# A minibinder for a Maricaulis oxidoreductase, replacement by replacement

The target is a molybdopterin-dependent oxidoreductase from an unclassified Maricaulis; the sequence may be only one domain of it. The binder is a 67-residue helical minibinder.

Target sequence: MRLGLAALALATPLVLTGCDQASGPQRYAADFLVIHGETGTVNRGPIDPVYEPLLDRLGIEFEVAFQLNTPVLEALPQYEIRADFPEGGDFHTFSGPRLSDVLALADIRGNTLRITAIDGYQRDVDLERIRQFNVVLAVEMDGRALPLGGFGPAMLVWPRQTDEALFGMPDDDWVWGVLAMEALETPQN

Starting binder sequence: QDREKPEIQSILYEIAQKSKNAEEGLKLFEEKMKELSEEGRVDEEMYEHLKDIFMVMLSHHLEQQEQ

Modelled complex:
């Protein structure tokens, strides 16, 4: 493996490593992921029901939002979590930025994160819990991007195997297929 | 309540991955939806939602293949 890499590096023109065009097929599906609601950072306007009918069908609505993309996610510190999902099933190595770091880029406020998945599954998760635990917004599993037919675009992965406060945690907040996250202020009892 | 990965979405993803263009992808999608509907596995509301999901899968796949 050693000499092949060196020879390849010398033989590959920098220009032809088409990866520099970086608009291509190796982008994460997380480029579809949007953060909205009580956000301080925004970079897009409303959804377009013609070109984004899935978000429209899911009832996602905003005047402004923070759209994620691969470069933004890759610029954050990356973490790995080895975890069984479903609980008691196979172990996988999930990787991506810490969710709290992603939310900090969006400068979110409020107490609740409403997470909506590609199939309409929705969970409200306390932002305090997300900040308290080392929750990863996974975009890779076992070294490969999460596929849209699997857990993609992104997935919340919790440190259930290593944090005693989370031992026995059910899978309800291990939201996969994440498309949208809304920062909310909800009333407490 | 464990949320299980839907079998139908996995099937649609495989169809999108083997599609060479939008026309072929939509044709294969419609053929599969007809089959599933006849089996009673997909109703009209599910069909519309699955179509929107499939178009995301297909669009993403075709962008990756941009040649």
């Amino acid at each position: 493996m050693r000499l092949g890499l060196a020879a390849l590096a010398l033989a590959t023109p920098l220009v032809l490593t088409g990866c520099d065009q970086a608009s291509g097929p190796q982008r994460y599906a997380a480029d579809f992921l949007v953060i909205h609601g009580e956000t301080g950072t925004v970079n897009r306007g409303p959804i377009d029901p013609v070109y984004e009918p899935l978000l429209d069908r899911l009832g996602i609505e905003f005047e402004v939002a923070f759209q994620l993309n691969t470069p933004v996610l890759e610029a954050l510190p990356q973490y790995e979590i080895r975890a069984d999902f479903p609980e008691g099933g196979d172990f996988h190595t999930f990787s991506g930025p810490r969710l709290s770091d992603v939310l900090a880029l969006a400068d979110i406020r409020g107490n609740t994160l409403r997470i909506t998945a590609i199939d309409g599954y929705q969970r409200d998760v306390d932002l305090e819990r997300i900040r308290q635990f080392n929750v990863v917004l996974a975009v890779e599993m076992d070294g490969r991007a999460l596929p849209l037919g699997g857990f993609g675009p992104a997935m919340l992965v919790w440190p259930r195997q290593t944090d005693e406060a989370l031992f026995g945690m059910p899978d309800d907040d291990w939201v996969w297929g994440v498309l949208a996250m809304e920062a909310l202020e909800t009333p407490q009892n | 309540q464990d949320r299980e990965k839907p079998e139908i979405q996995s099937i649609l993803y495989e169809i999108a991955q083997k599609s060479k263009n939008a026309e072929e992808g939509l044709k294969l999608f419609e053929e599969k939806m007809k089959e599933l509907s006849e089996e009673g596995r997909v109703d009209e509301e599910m069909y519309e939602h699955l179509k929107d999901i499939f178009m995301v899968m297909l669009s993403h796949h075709l962008e990756q293949q941009e040649q």

The poses and binding effects discussed here all came from computation; none was measured.

The target site has a greasy side and a polar side. Helical residues F32, P53, L54 and L58 offer nonpolar surface, with the positive charge of R57 among them. Nearby are strand residues A117, G120 and Y121, and loops carrying I118, D119, L148, G149, G150, F151, W174, V175 and W176. In the starting binder, helix 1 faced D119, W176 and the 147–149 loop, while helix 3 lay against F32, L54, R57 and I118. Each design below was compared with the best one so far, the parent.

## R3K/E4Q/E48D

Binder R3, on helix 1, made a salt bridge with target D119, packed on Y121 and W176, and hydrogen-bonded to the backbone of W176. Binder E4 and E48 only grazed W176 and R57.

Per the model, R3K/E4Q/E48D probably impairs recognition of the target, and by a large margin. The parent stayed as it was. K3 swung to D171, forming a salt bridge there and packing on P86, while the pose shifted. Keeping the positive charge was probably not enough once the contacts with D119 and W176 had gone, though the three replacements were not separated.

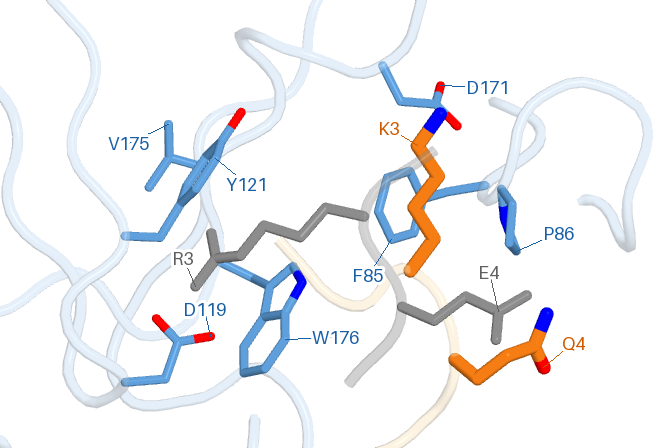
R3K and E4Q near target residues F85, P86, D119, Y121, D171, V175 and W176, with the old side chains in gray, the new ones in orange and the target's residues in blue. Only one of the repeated predictions is pictured each time, with dashes for its possible hydrogen bonds; a bond that most other predictions lack is treated as absent in the text.

## P6F

Binder P6, near the start of helix 1, packed on target W176 alone.

Should P6F be adopted, the model expects the target to be held more tightly, by a plain margin. F6 became part of the parent. It packed on G150, F151 and W176, and the pose shifted so that binder Q1 reached D119, Y121 and V175. R3 lost its salt bridge with D119 in the process. A larger aromatic side chain probably suits this aromatic patch, and its gain seems to have outweighed the loss at R3.

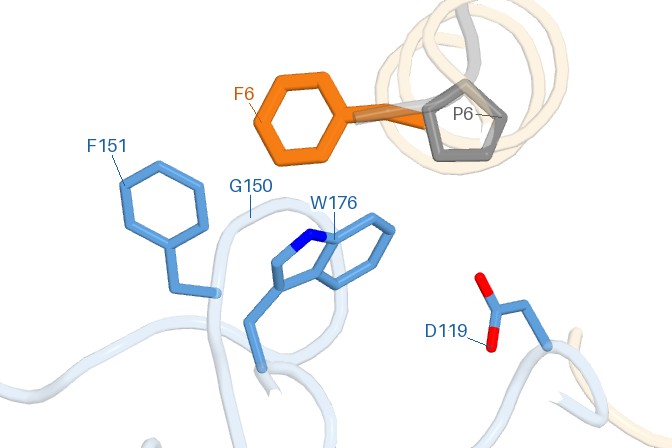
P6F beside target residues D119, G150, F151 and W176.

## H49F

Binder H49, on helix 3, packed on target R57 and D119 and hydrogen-bonded to the backbone of I118.

Here H49F is examined. Binding to the target is predicted to be greatly diminished by it, so H49 was kept. F49 packed on L54, R57, L58 and D119, which is more nonpolar contact than before, but the hydrogen bond to I118 was gone. Phenylalanine cannot replace that bond, and it probably left the polar surroundings poorly satisfied.

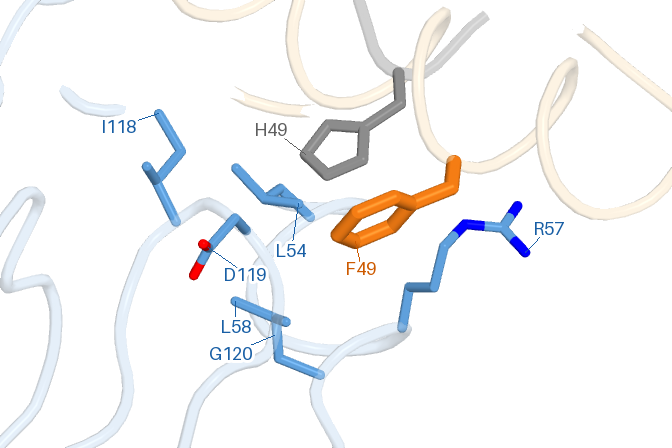
H49F among target residues L54, R57, L58, I118, D119 and G120.

## S10Q

Binder S10, on helix 1, sat at the rim of the interface and only brushed target G149.

Summary line: S10Q and predicted binding to the target. Direction: none. The parent was left unchanged. Q10 touched G149 just as lightly, despite a shift in the pose. A longer polar side chain at the rim probably had little to gain or lose.

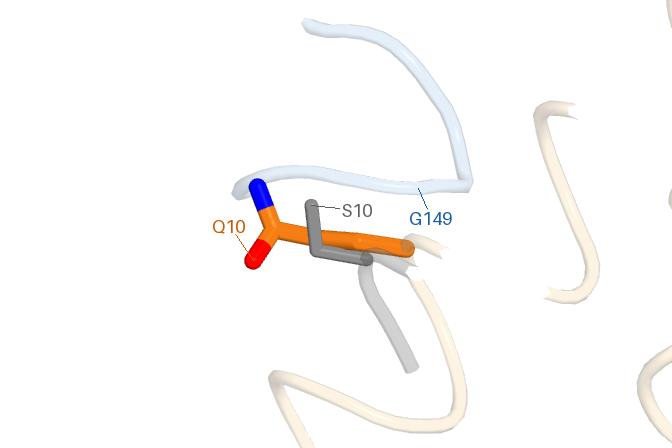
S10Q near target residue G149.

## E48S/D52H

Both residues lie on helix 3, facing target R57. Binder E48 made only slight contact with it, while D52 formed a salt bridge with it and packed on P53 and L54.

Under the E48S/D52H variant, interaction with the target is expected to be strongly disfavoured. Neither replacement was carried forward. S48 gained a hydrogen bond to R57, and H52 still packed on P53, L54 and R57, but the salt bridge was lost. Losing a negative charge opposite arginine is the likely reason, although the pair was tested only together.

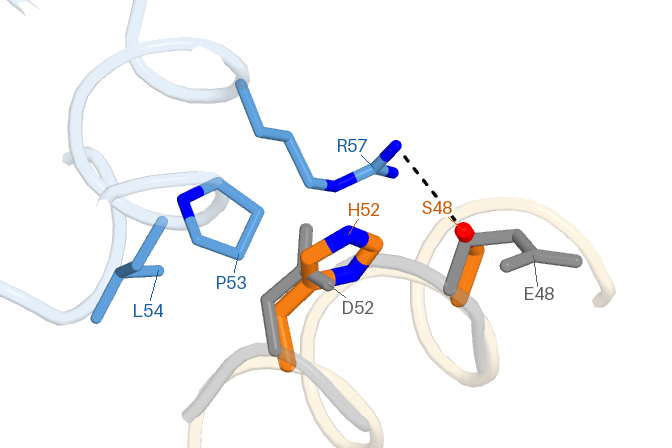
E48S and D52H around target residues P53, L54 and R57.

## F6Y/Y13F/H60L

Binder F6 packed on target G150, F151 and W176; Y13, further along helix 1, on P147, L148 and G149; and H60, on helix 3, on F32 and L148.

It seems that F6Y/Y13F/H60L, when placed in the parent, is predicted to be highly unfavorable to binding. The parent stood. The model could not settle on a reliable binding pose for this variant, so there are no new contacts to interpret, and nothing shows which of the three was responsible.

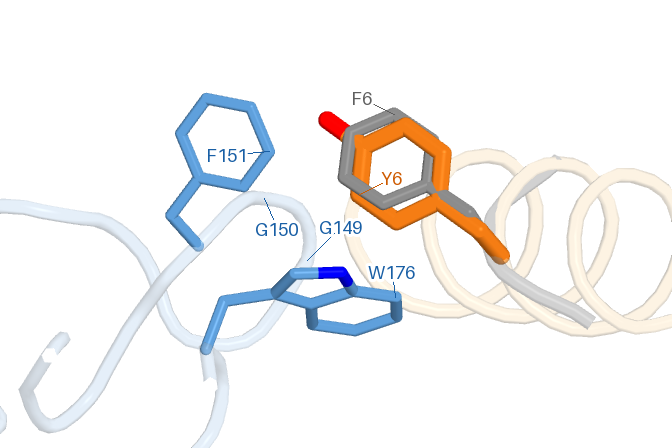
F6Y near target residues G149, G150, F151 and W176, with the variant laid onto the earlier design's pose.

## S10Q/M55L

S10Q returned, this time with a replacement on helix 3, where binder M55 made marginal contact with target L5.

Per the model, S10Q/M55L probably leaves recognition of the target intact. Neither replacement was kept. Q10 still grazed G149, and L55 made an equally faint contact with L3. Exchanging one nonpolar side chain for another at the edge probably changed little.

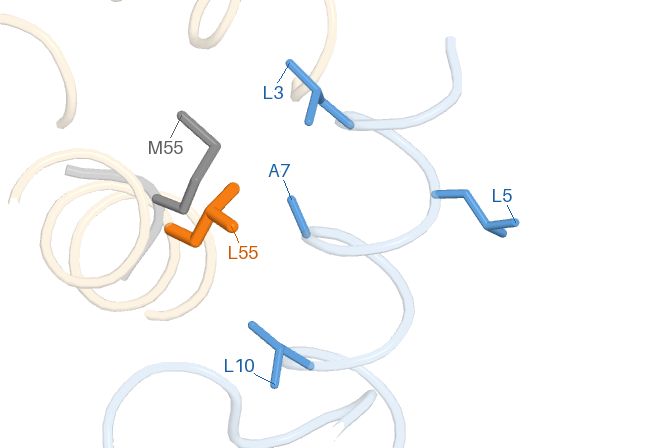
M55L near target residues L3, L5, A7 and L10.

## Q1W/Y13Q/Q64E

Binder Q1, in the N-terminal loop, hydrogen-bonded to target D119 and to W176, including its backbone, and packed on Y121, V175 and W176. Y13 packed on P147, L148 and G149, and Q64 skimmed Q26 and R27.

Should Q1W/Y13Q/Q64E be adopted, the target is predicted to be held much more weakly. All three were dropped. W1 moved onto F85, P86, F151 and W176 without any of the hydrogen bonds, Q13 kept only faint contacts, and E64 had no lasting one. Tryptophan's bulk probably could not make up for the polar contacts of glutamine, but the blame cannot be divided among the three.

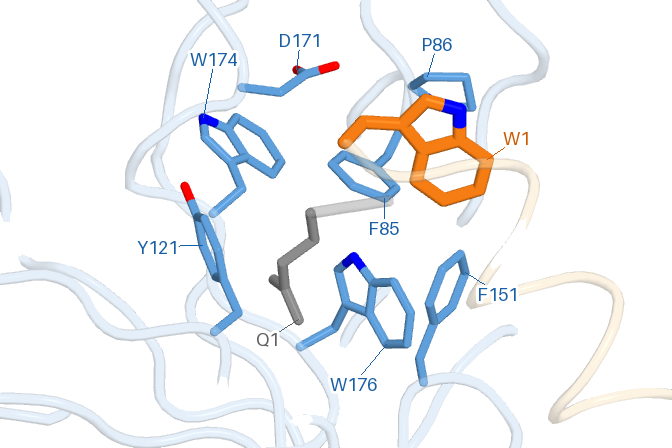
Q1W near target residues F85, P86, Y121, F151, D171, W174 and W176.

## Y13L/E23V/E63M

Binder Y13 again packed on target P147, L148 and G149. E23, on helix 2, had no lasting contact, and E63, on helix 3, packed on L8.

Here Y13L/E23V/E63M is examined. Binding to the target is predicted to be diminished by it, and the parent remained. L13 held on to P147 only, and M63 lost L8. Binder M57 also moved from L148 to G149. Less contact around the 147–149 loop may have contributed, but the replacements were not separated.

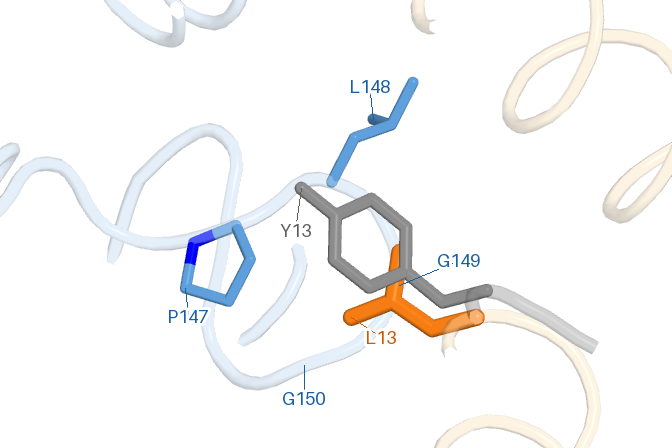
Y13L against target residues P147, L148, G149 and G150.

## I53M

Binder I53, on helix 3, packed on target L54 and I118.

Summary line: I53M and modelled binding to the target. Direction: none. I53 stayed in the parent. M53 packed on the same two residues, while binder Q9 gained hydrogen bonds to the backbones of L148 and G150. Both side chains are nonpolar and of similar size, which probably explains the even result.

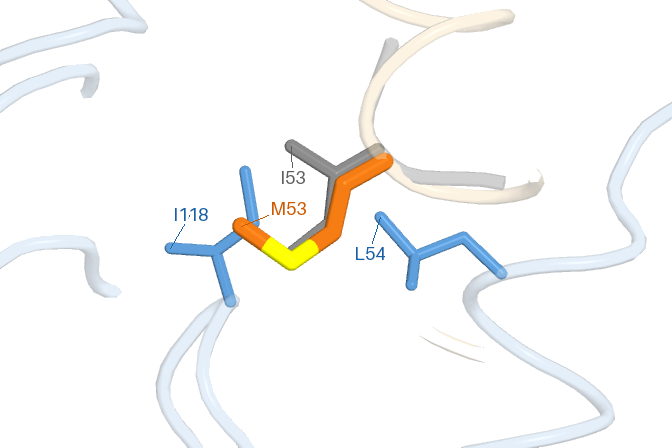
I53M with target residues L54 and I118.

## K5L/Y13F/H60Y

Binder K5, on helix 1, lightly touched target D119. Y13 packed on P147, L148 and G149, and H60 on F32 and L148.

Under the K5L/Y13F/H60Y variant, interaction with the target is expected to be disfavoured. None of the three was kept. F13 held all of its parent's contacts, and Y60 even added R27 and a hydrogen bond to the backbones of R27 and Y28. L5 packed on D119, where a nonpolar side chain beside an acid is probably a poor match. That is only a candidate reason, since the contacts otherwise looked richer.

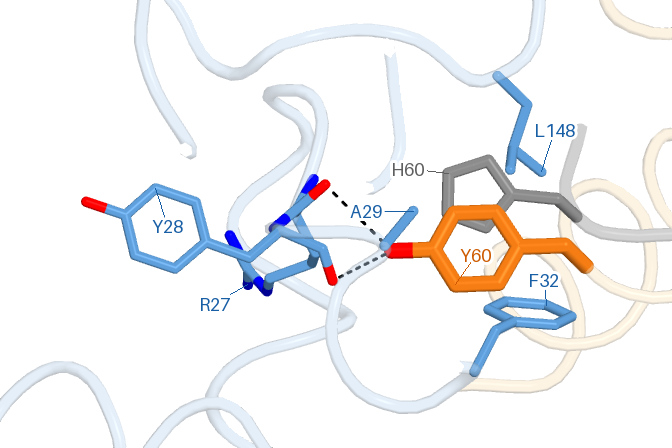
H60Y among target residues R27, Y28, A29, F32 and L148.

## V56L/H60N

Binder V56, on helix 3, packed on target F32 and L54, and H60, one turn along, on F32 and L148.

It seems that V56L/H60N, when placed in the parent, is predicted to be favorable to binding, by a plain margin. Both replacements were carried forward. L56 packed on F32 and L148, and N60 kept the same two partners as H60. The larger nonpolar side chain of leucine probably suits this greasy patch, but the pair was never split.

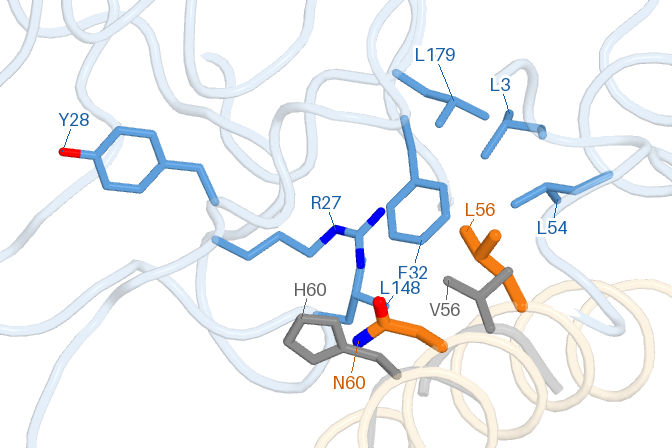
V56L and H60N near target residues L3, R27, Y28, F32, L54, L148 and L179.

## Q9I/S10Q/Y13G

Binder Q9, on helix 1, made faint contact with target I118, D119, G149 and W176. S10 brushed G149, and Y13 packed on P147, L148 and G149.

Per the model, Q9I/S10Q/Y13G probably enhances recognition of the target, again by a plain margin. All three entered the parent. I9 packed firmly on I118, G149 and W176, Q10 changed nothing visible, and G13 kept only a trace of contact with G149. Isoleucine's nonpolar side chain probably helped. The contacts do not explain why losing the tyrosine was tolerated.

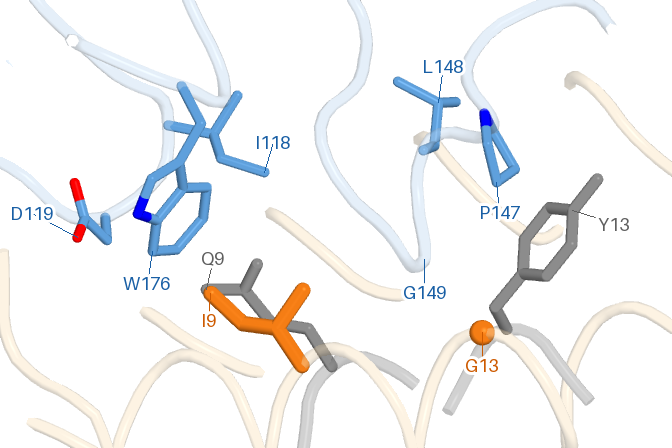
Q9I and Y13G near target residues I118, D119, P147, L148, G149 and W176.

## F6Y/D52I/E66D

Binder F6 packed on target G150, F151 and W176. D52 held its salt bridge with R57 and packed on P53 and L54, while E66, near the C-terminus, touched nothing steadily.

Should F6Y/D52I/E66D be adopted, the target is predicted to be held more weakly. The parent was unchanged. Y6 and I52 kept their packing, and binder E45 picked up a salt bridge with R57, but N60 lost F32 and L148. The loss of D52's charge is a plausible cause, not an isolated one.

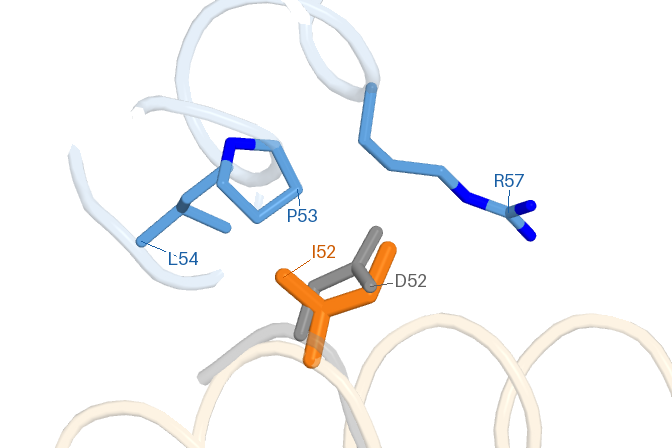
D52I against target residues P53, L54 and R57.

## I9T/D52W/E66V

Binder I9 packed on target I118, G149 and W176. D52 was still paired with R57, and E66 was still free of the target.

Here I9T/D52W/E66V is examined. Binding to the target is predicted to be greatly diminished by it, so none was adopted. T9 only grazed G149. W52 packed on P53, L54 and R57 but could not form the salt bridge. Both losses probably counted, in proportions this design cannot reveal.

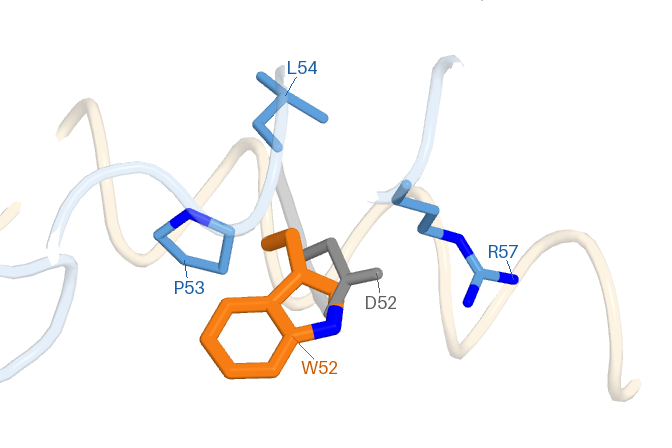
D52W against target residues P53, L54 and R57.

## Q1D

Binder Q1 hydrogen-bonded to target D119 and W176 and packed on Y121, V175 and W176.

Summary line: Q1D and expected binding to the target. Direction: downward, plainly so. Q1 was retained. D1 had no lasting contact with the target, and I9 lost its packing on W176 as the pose shifted. A negative charge near D119 would probably be repelled, and here the replacement was tested alone.

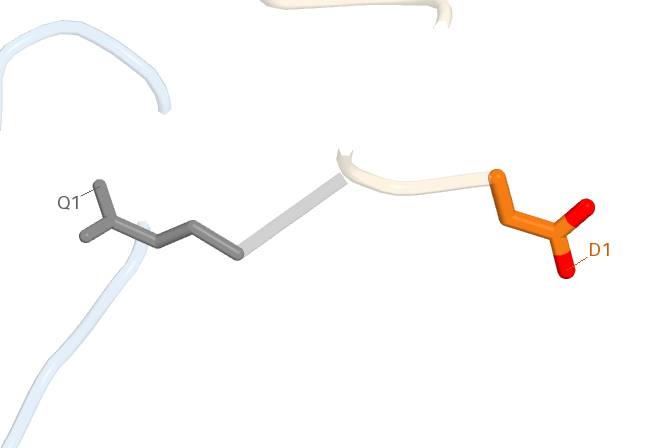
Q1D, with the old binder laid onto the new pose; no target residue is close enough to be drawn.

## The best design

The overall best was the parent carrying P6F, V56L, H60N, Q9I, S10Q and Y13G, with a large predicted improvement over the start.

Final binder sequence: QDREKFEIIQILGEIAQKSKNAEEGLKLFEEKMKELSEEGRVDEEMYEHLKDIFMLMLSNHLEQQEQ

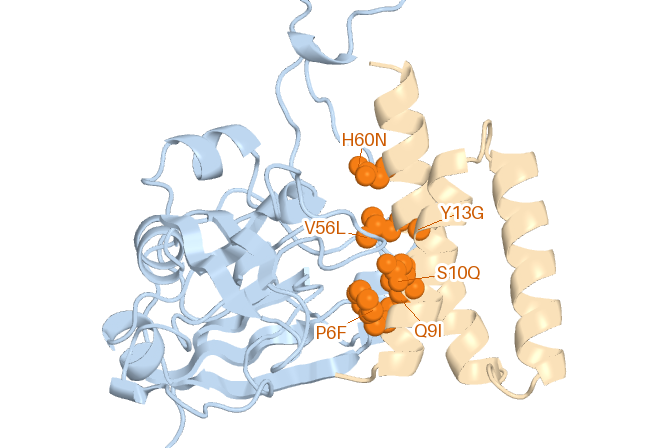
The whole final complex, with the target in pale blue, the binder in pale orange and the side chains that differ from the start as orange spheres.

## What this target wants from a binder

The predictions favor a polar, uncharged side chain at position 1, where glutamine can hydrogen-bond to target D119 and W176. Aspartate alone did worse there, and tryptophan did so in company. Position 6 favors a large aromatic: phenylalanine beat proline on its own, while tyrosine appeared only in losing combinations. Position 9 seems to want a nonpolar side chain against I118 and W176, though isoleucine was never tested alone.

On helix 3, H49 is best kept for its hydrogen bond to the backbone of I118. D52 is best kept for its charge opposite R57; histidine, isoleucine and tryptophan all came with predicted losses, always alongside other replacements. Position 53 needs a nonpolar side chain, and isoleucine or methionine served equally. Leucine at 56 and asparagine at 60 look favorable as a pair.

Position 10 is forgiving. Position 13 is puzzling: phenylalanine, glutamine and leucine appeared in losing combinations and glycine in a winning one, so its tyrosine does not look essential. R3K came with a large predicted loss, but before F6 changed the pose, so the role of R3 in the final binder remains open.

Above all, avoid giving up a polar or charged partner of I118's backbone, D119 or R57 merely to gain greasy contact.